How does a small protein grip a surface where greasy side chains lie among polar and charged ones? That is the problem posed by this target, a DUF2294 family protein from Planctomycetota. Its strands and loops offer valines and an isoleucine to cover, but any polar group buried along with them gives up water and needs a new partner. All structures and binding effects here are computed, not measured.

Target sequence: MSKSKTTMAKQVAQAVMDFQEKTTGHMPKAVTVVLSNDTLVFTLHEALSPAERDLAKKPAGAAKVQEFHRQLFSTSAQPLRDEIERITGVKVRESIAEVEPATGAVVCAFASGTMVQVFQLVHGISAKTWDKSVSAKSSGRTKSVKAKSKKTGAK

Starting minibinder, 92 residues: GGSLTIRPAIDADGNPYAHIIFTDPDRGTRAHLFFPLRSDRIDRAELRRRLVAFARRQPILIVTRADGTLYRPSREEARRIMAAVIAELDRQ

Computed backbone of the complex, before any changes:
């Protein structure tokens, strides 16, 4: 599947989706991306497999699912950090992942089975850079956005 | 004491958030909260009510230590941080 280079936000979201599927075998339903200065936050919606959601219905199971994802991210996230650096041009200083278990009431921003990944960058990304795709060399397309099949300007 | 900064933020789909940063100079920590908003305007009284309700649940808070490392605080520490956020909001 070809990778889109439309916007930086879309590129990093796709990188997170690909990483999550590769490492866990389960594709999240969607990824929400928020950048605020040097803090990059991904919310992975429905990030738990059906088996994990069933396990998380009880407190002991929920704790195991949280610890598993925490450890997996801790040991496996370096390629994702490298890819975020490649896409953004900014080194990742630190990163962390936490899972919200499928128990109790869900706080405003997070539903049950949500995973949050936070990346602290070495410096901020300007809004202009973040909102625009790189227009050098060639441009890709994204399957989920209207197709931009022809280049209009190569500069 | 600490200090509270609230910055606007928007996800890739245009949904508004408040990026709330609470800096604790005694511990050298910065707590981060990305709190969804109903609009791009902040009603301080409504925000306070929603933050109090948020603090009673199991929020995901991420804290930056003085050395730049990140962690999720314990439930007790998270409650302390949320109480400090609400107190500082009242002072402003």
């Amino acid at each position: 599947m070809s990778k889109s280079k439309t916007t930086m936000a879309k590129q990093v979201a796709q990188a997170v989706m690909d990483f999550q599927e590769k490492t866990t075998g389960h594709m999240p339903k969607a990824v929400t991306v928020v950048l605020s200065n040097d803090t990059l936050v991904f919310t992975l919606h429905e990030a738990l497999s059906p088996a994990e959601r069933d396990l998380a219905k009880k407190p002991a199971g929920a704790a195991k699912v949280q610890e598993f994802h925490r450890q997996l991210f801790s040991t496996s996230a370096q390629p994702l950090r490298d890819e975020i650096e490649r896409i953004t041009g900014v080194k990742v200083r630190e990163s962390i992942a936490e899972v919200e278990p499928a128990t109790g009431a869900v706080v405003c921003a997070f539903a049950s089975g949500t995973m949050v990944q936070v990346f602290q960058l070495v410096h901020g990304i300007s809004a202009k850079t973040w909102d625009k795709s790189v227009s050098a060399k060639s441009s890709g397309r994204t399957k989920s956005v209207k197709a931009k099949s022809k280049k209009t300007g190569a500069k | 004491g600490g200090s509270l900064t609230i910055r606007p933020a928007i996800d890739a789909d245009g949904n508004p958030y408040a990026h709330i940063i609470f800096t604790d100079p005694d511990r050298g920590t910065r707590a981060h909260l990305f709190f969804p908003l109903r609009s791009d305007r902040i009603d301080r009284a409504e925000l306070r009510r929603r933050l109090v309700a948020f603090a009673r649940r199991q929020p995901i808070l991420i804290v930056t230590r003085a050395d730049g490392t990140l962690y999720r605080p314990s439930r007790e520490e998270a409650r302390r941080i949320m109480a400090a956020v609400i107190a500082e909001l009242d002072r402003q």

Each step mutates the parent sequence, meaning the best binder so far. Mutations come in groups, so assigning an effect to any one is an inference. Residues belong to the binder unless marked as the target's.

Step 1. What does Y17W+L33A+R50Q do to the starting design?

Result: It is predicted to boost binding and becomes the parent sequence. On strand 2, Y17 rests against target V34, while the larger tryptophan also covers target T32. That extra coverage plausibly helps, although P36 loses target C108. Positions 33 and 50 have no lasting contact before or after.

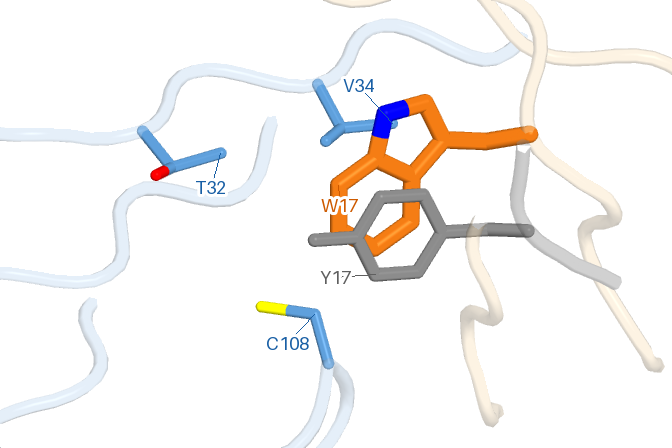
Y17W near target T32, V34 and C108, with the old side chain gray, the new one orange and target residues blue. These views use one predicted model apiece and draw its polar contacts as dashes; the text goes by what most predictions agree on, which may be fewer bonds.

Step 2. How does W17D+I60L+Y71W fare?

Result: The predicted effect is strongly negative, and the binder cannot be placed reliably. Aspartate puts a charge where the indole covered target T32 and V34, a likely cost. Loop residue I60, against target E100, and Y71, grazing target I96, may also matter.

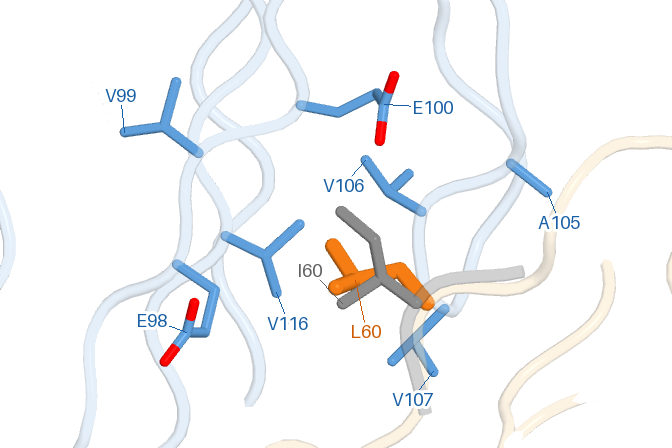
I60L overlaid on the parent pose, near target E98, E100 and V107.

Step 3. What follows from P8R+A33L+T64E?

Result: These mutations are predicted to stabilize the complex and are carried forward. On strand 4, T64 only brushes target Q120, whereas glutamate forms a salt bridge with target R93. The restored L33 grazes target V107, and R8 has no steady partner. Elsewhere, H32 gains a hydrogen bond to target Q120 and R57 to the backbone of target T103, so the benefit may be shared.

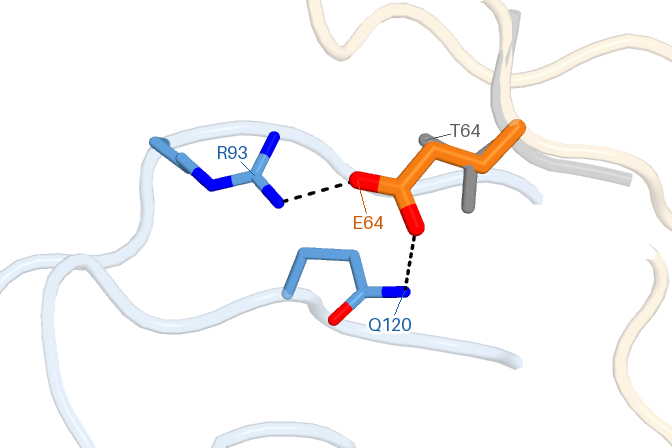
T64E with target R93 and Q120.

Step 4. What happens with D11Y+F54M+L70E?

Result: Binding is predicted to diminish sharply, with no dependable pose. In the parent sequence, L70 on strand 5 nestles against target I96 and V118, where a carboxylate is probably costly to bury. The helix also gives up the F54 ring, which lies along target loop A105–A109.

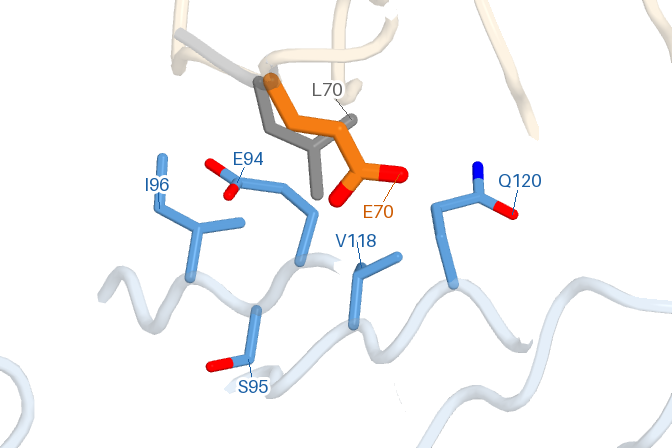
L70E overlaid on the parent pose, near target E94, I96 and V118.

Step 5. How does the complex respond to A9K+A12E+E64S?

Result: The set is predicted to destabilize it greatly. Loop residue 12 keeps its backbone hydrogen bond with target V33 and now reaches target K10 and T32, while K9 adds target V34. However, S64 loses the salt bridge to target R93, and H32 its bond to target Q120. Such losses may outweigh the added contact.

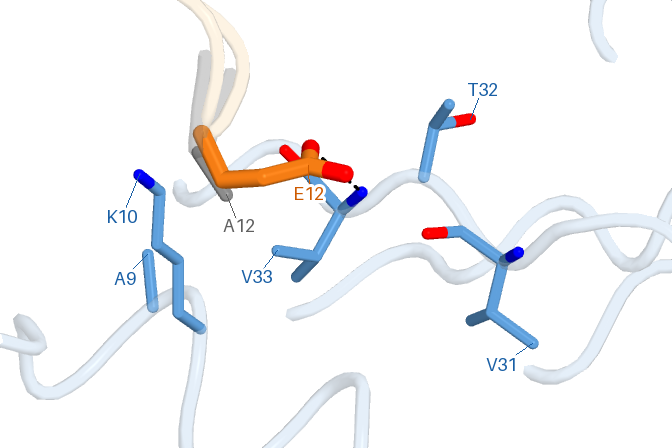
A12E with target A9, K10, T32 and V33.

Step 6. What is the effect of D11E+L33M+R72W?

Result: Predicted binding is essentially unchanged, and the parent sequence stays. Tryptophan at loop position 72 gives up a salt bridge with target E98, but removes a positive charge near target R70 and reaches target I96, A97 and V116. E11 settles against target T32 and V34 as the pose shifts. The trades appear to cancel.

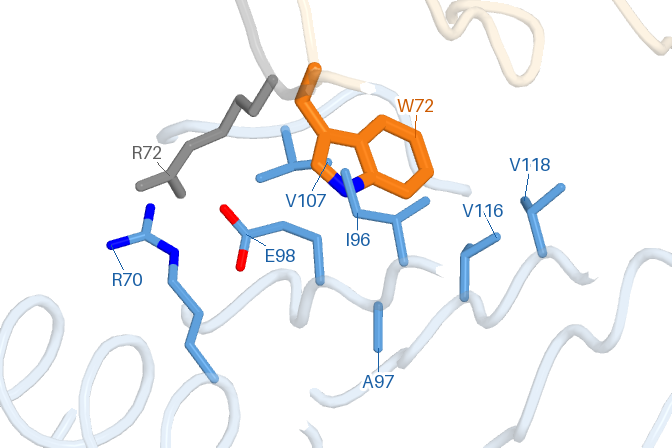
R72W with target R70, I96, E98 and V116.

Step 7. Where does W17V+R57L+L70R lead?

Result: The predicted effect is heavily negative, leaving the pose uncertain. Valine offers less surface than W17, which spans target T32, V34 and F110. Leucine has no side-chain donor for the backbone of target T103, and arginine brings charge to the largely nonpolar seat of L70. Any of these could hurt.

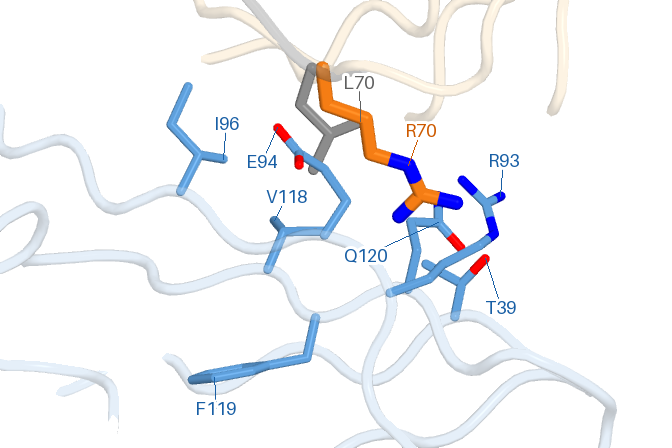
L70R overlaid on the parent pose, near target R93, I96 and V118.

Step 8. What about G2T+W17L+E64I?

Result: This is predicted to diminish binding severely, and no trustworthy pose emerges. G2 has no regular target contact, so suspicion falls on the others. Leucine is hydrophobic but lacks the broad face of W17, and isoleucine cannot pair with the charge of target R93.

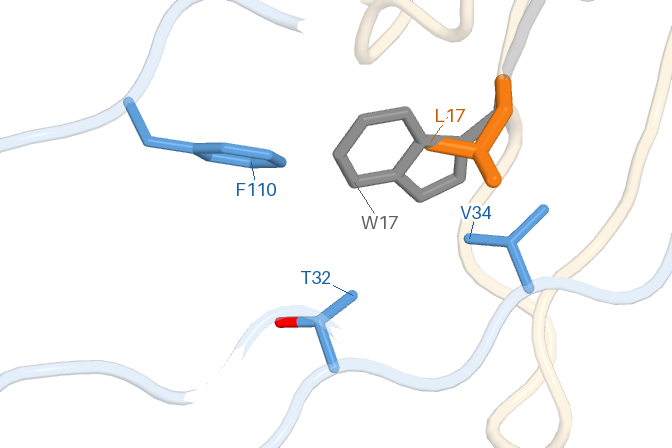
W17L overlaid on the parent pose, near target T32, V34 and F110.

Step 9. How does R7F+F34W+L70I compare with the parent sequence?

Result: It is predicted to destabilize the complex markedly. On strand 3, F34 sits among target V34, S36, T39, V41 and V107. In a shifted pose, tryptophan gains a hydrogen bond to target S36 but loses target V34 and the backbone pairing with target V107, suggesting a poorer fit. I70 also covers less than leucine and loses the backbone bond to target E94.

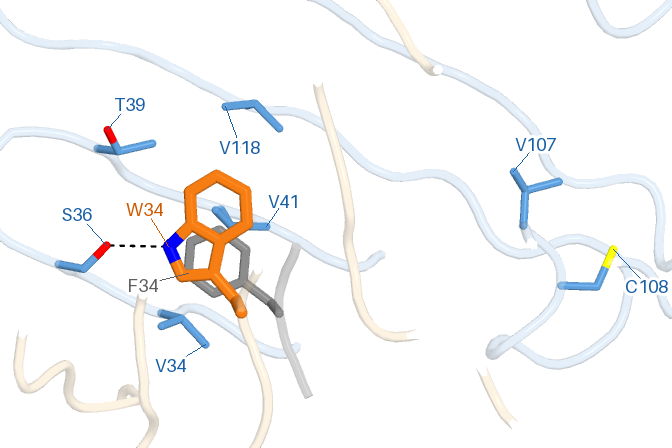
F34W with target V34, S36, T39, V41 and V107.

Step 10. What comes of R7Q+D11W+T69N?

Result: The predicted effect is strongly negative. On strand 1, Q7 gains a hydrogen bond to target S36, and W11, like the aspartate, only skims the surface. N69 stays marginal. Nearby I10 gains contacts, but H19 loses target T39 and H32 loses target Q120. These mixed changes do not clearly explain so large a drop.

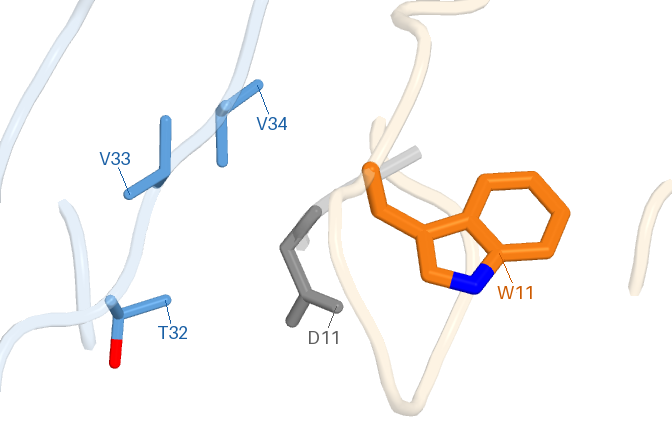
D11W with target T32, V33 and V34.

Step 11. What does F34Y+I60E+I62Y do?

Result: It is predicted to diminish binding greatly, with no reliable placement. In the parent sequence, I60 lies against target E98, E100 and V106, so glutamate there probably meets repulsion. The tyrosines add a hydroxyl at the F34 site and bulk where I62 fits among target I96, V107 and V118.

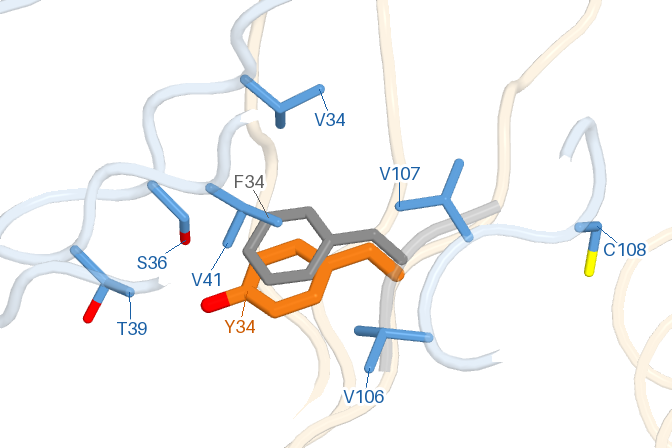
F34Y overlaid on the parent pose, near target V34, T39, V41 and V107.

Step 12. How does F54L+I60Y+Y71N turn out?

Result: The complex is predicted to be destabilized. L54 only brushes the target loop that phenylalanine covered, and Y60 loses the backbone hydrogen bonds to target A105 and V107. Position 71 remains peripheral, so a looser hold on that loop is a plausible cause.

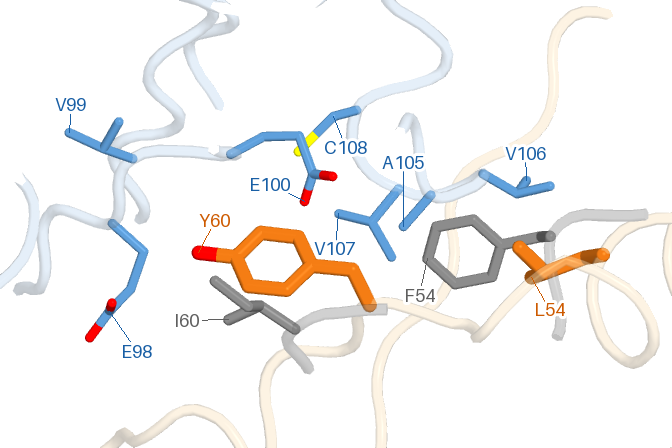
I60Y and F54L with target E98, E100 and A105–C108.

Step 13. What changes with H32I+L33Y+P59F?

Result: The predicted effect is negative. Isoleucine on strand 3 cannot reproduce the histidine's hydrogen bond to target Q120, and Y33 finds no lasting partner. In the loop, F59 gives up proline's contact with target A105. New contacts from I60 and R72 apparently fail to compensate.

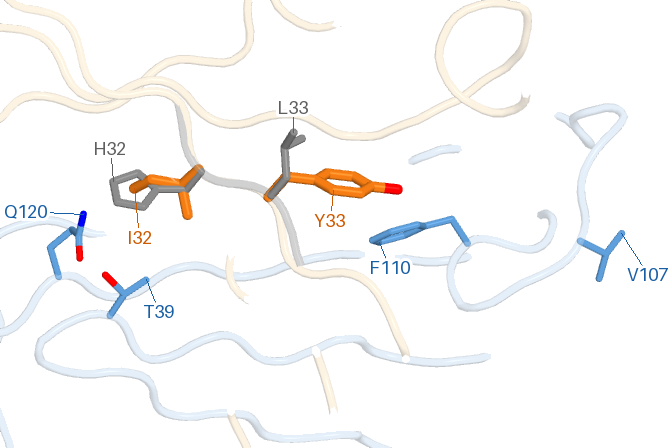
H32I and L33Y with target T39, V107, F110 and Q120.

Step 14. How does I10P+R57D+E64M affect binding?

Result: It is predicted to diminish binding steeply. On the helix, D57 touches target A105 but cannot donate arginine's hydrogen bond to the backbone of target T103. M64 forfeits the salt bridge with target R93. These polar losses may contribute, and proline could distort strand 1, although position 10 hardly meets the target.

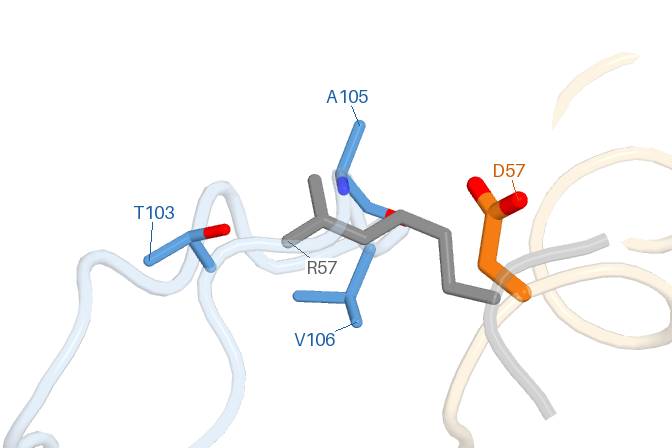
R57D with target T103, A105 and V106.

Step 15. What is the outcome of F54H+E64N+Y71K?

Result: The predicted effect is roughly neutral, so the parent sequence is kept. H54 leaves the target loop, and N64 trades the salt bridge for a hydrogen bond to target Q120. The binder shifts, pairing R7 with target D38 and bringing Q58 against target A109. These gains may compensate, and neither F54 nor E64 appears indispensable.

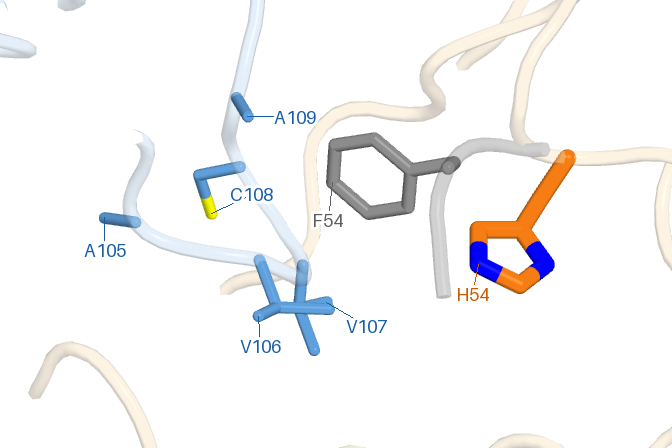
F54H with target A105–A109.

Step 16. How does A12V+W17I+R72F perform?

Result: It is predicted to destabilize the complex severely. I17 retains target V34 but loses target T32 and F110, and the pose shifts. V12 keeps its backbone bond to target V33, and F72 meets the same residues as W72 in the neutral step 6, which makes position 17 the likeliest cause.

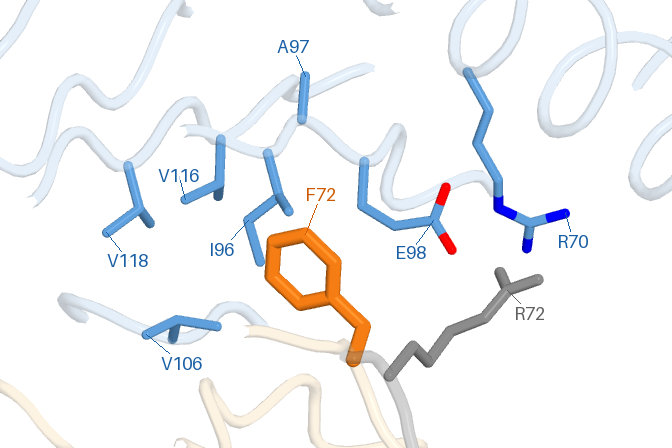
R72F with target R70, I96, E98 and V116.

The best design is the one from step 3. It differs from the start by P8R+Y17W+R50Q+T64E and is predicted to bind far better, with a confidently modelled interface.

Final sequence: GGSLTIRRAIDADGNPWAHIIFTDPDRGTRAHLFFPLRSDRIDRAELRRQLVAFARRQPILIVERADGTLYRPSREEARRIMAAVIAELDRQ

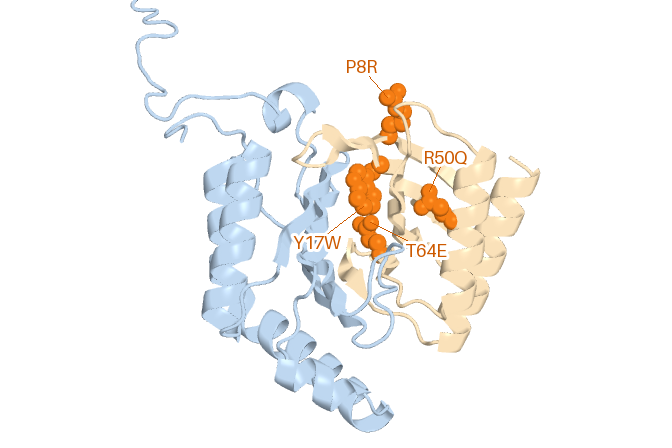
The final complex, with the target pale blue, the binder pale orange and side chains that differ from the start as orange spheres.

For this target, the predictions favor a close-fitting hydrophobic core. They favor a broad tryptophan at 17 over target T32, V34 and F110, phenylalanine at 34 against target V41 and V107, and aliphatic I62 and L70 over target I96 and V118. Backbone hydrogen bonds from A12, F34, I60 and L70 tie the binder to the target's strands and loop.

Around that core, they favor matched polar partners: H32 for target Q120, R57 for the backbone of target T103, and E64 for target R93. Positions 54, 64 and 72 can tolerate change in some combinations where other contacts form.

Although no mutation is tested alone, the predictions argue against smaller residues at 17, larger or more polar rings at 34, charge or beta branching at 70, and replacement of I60.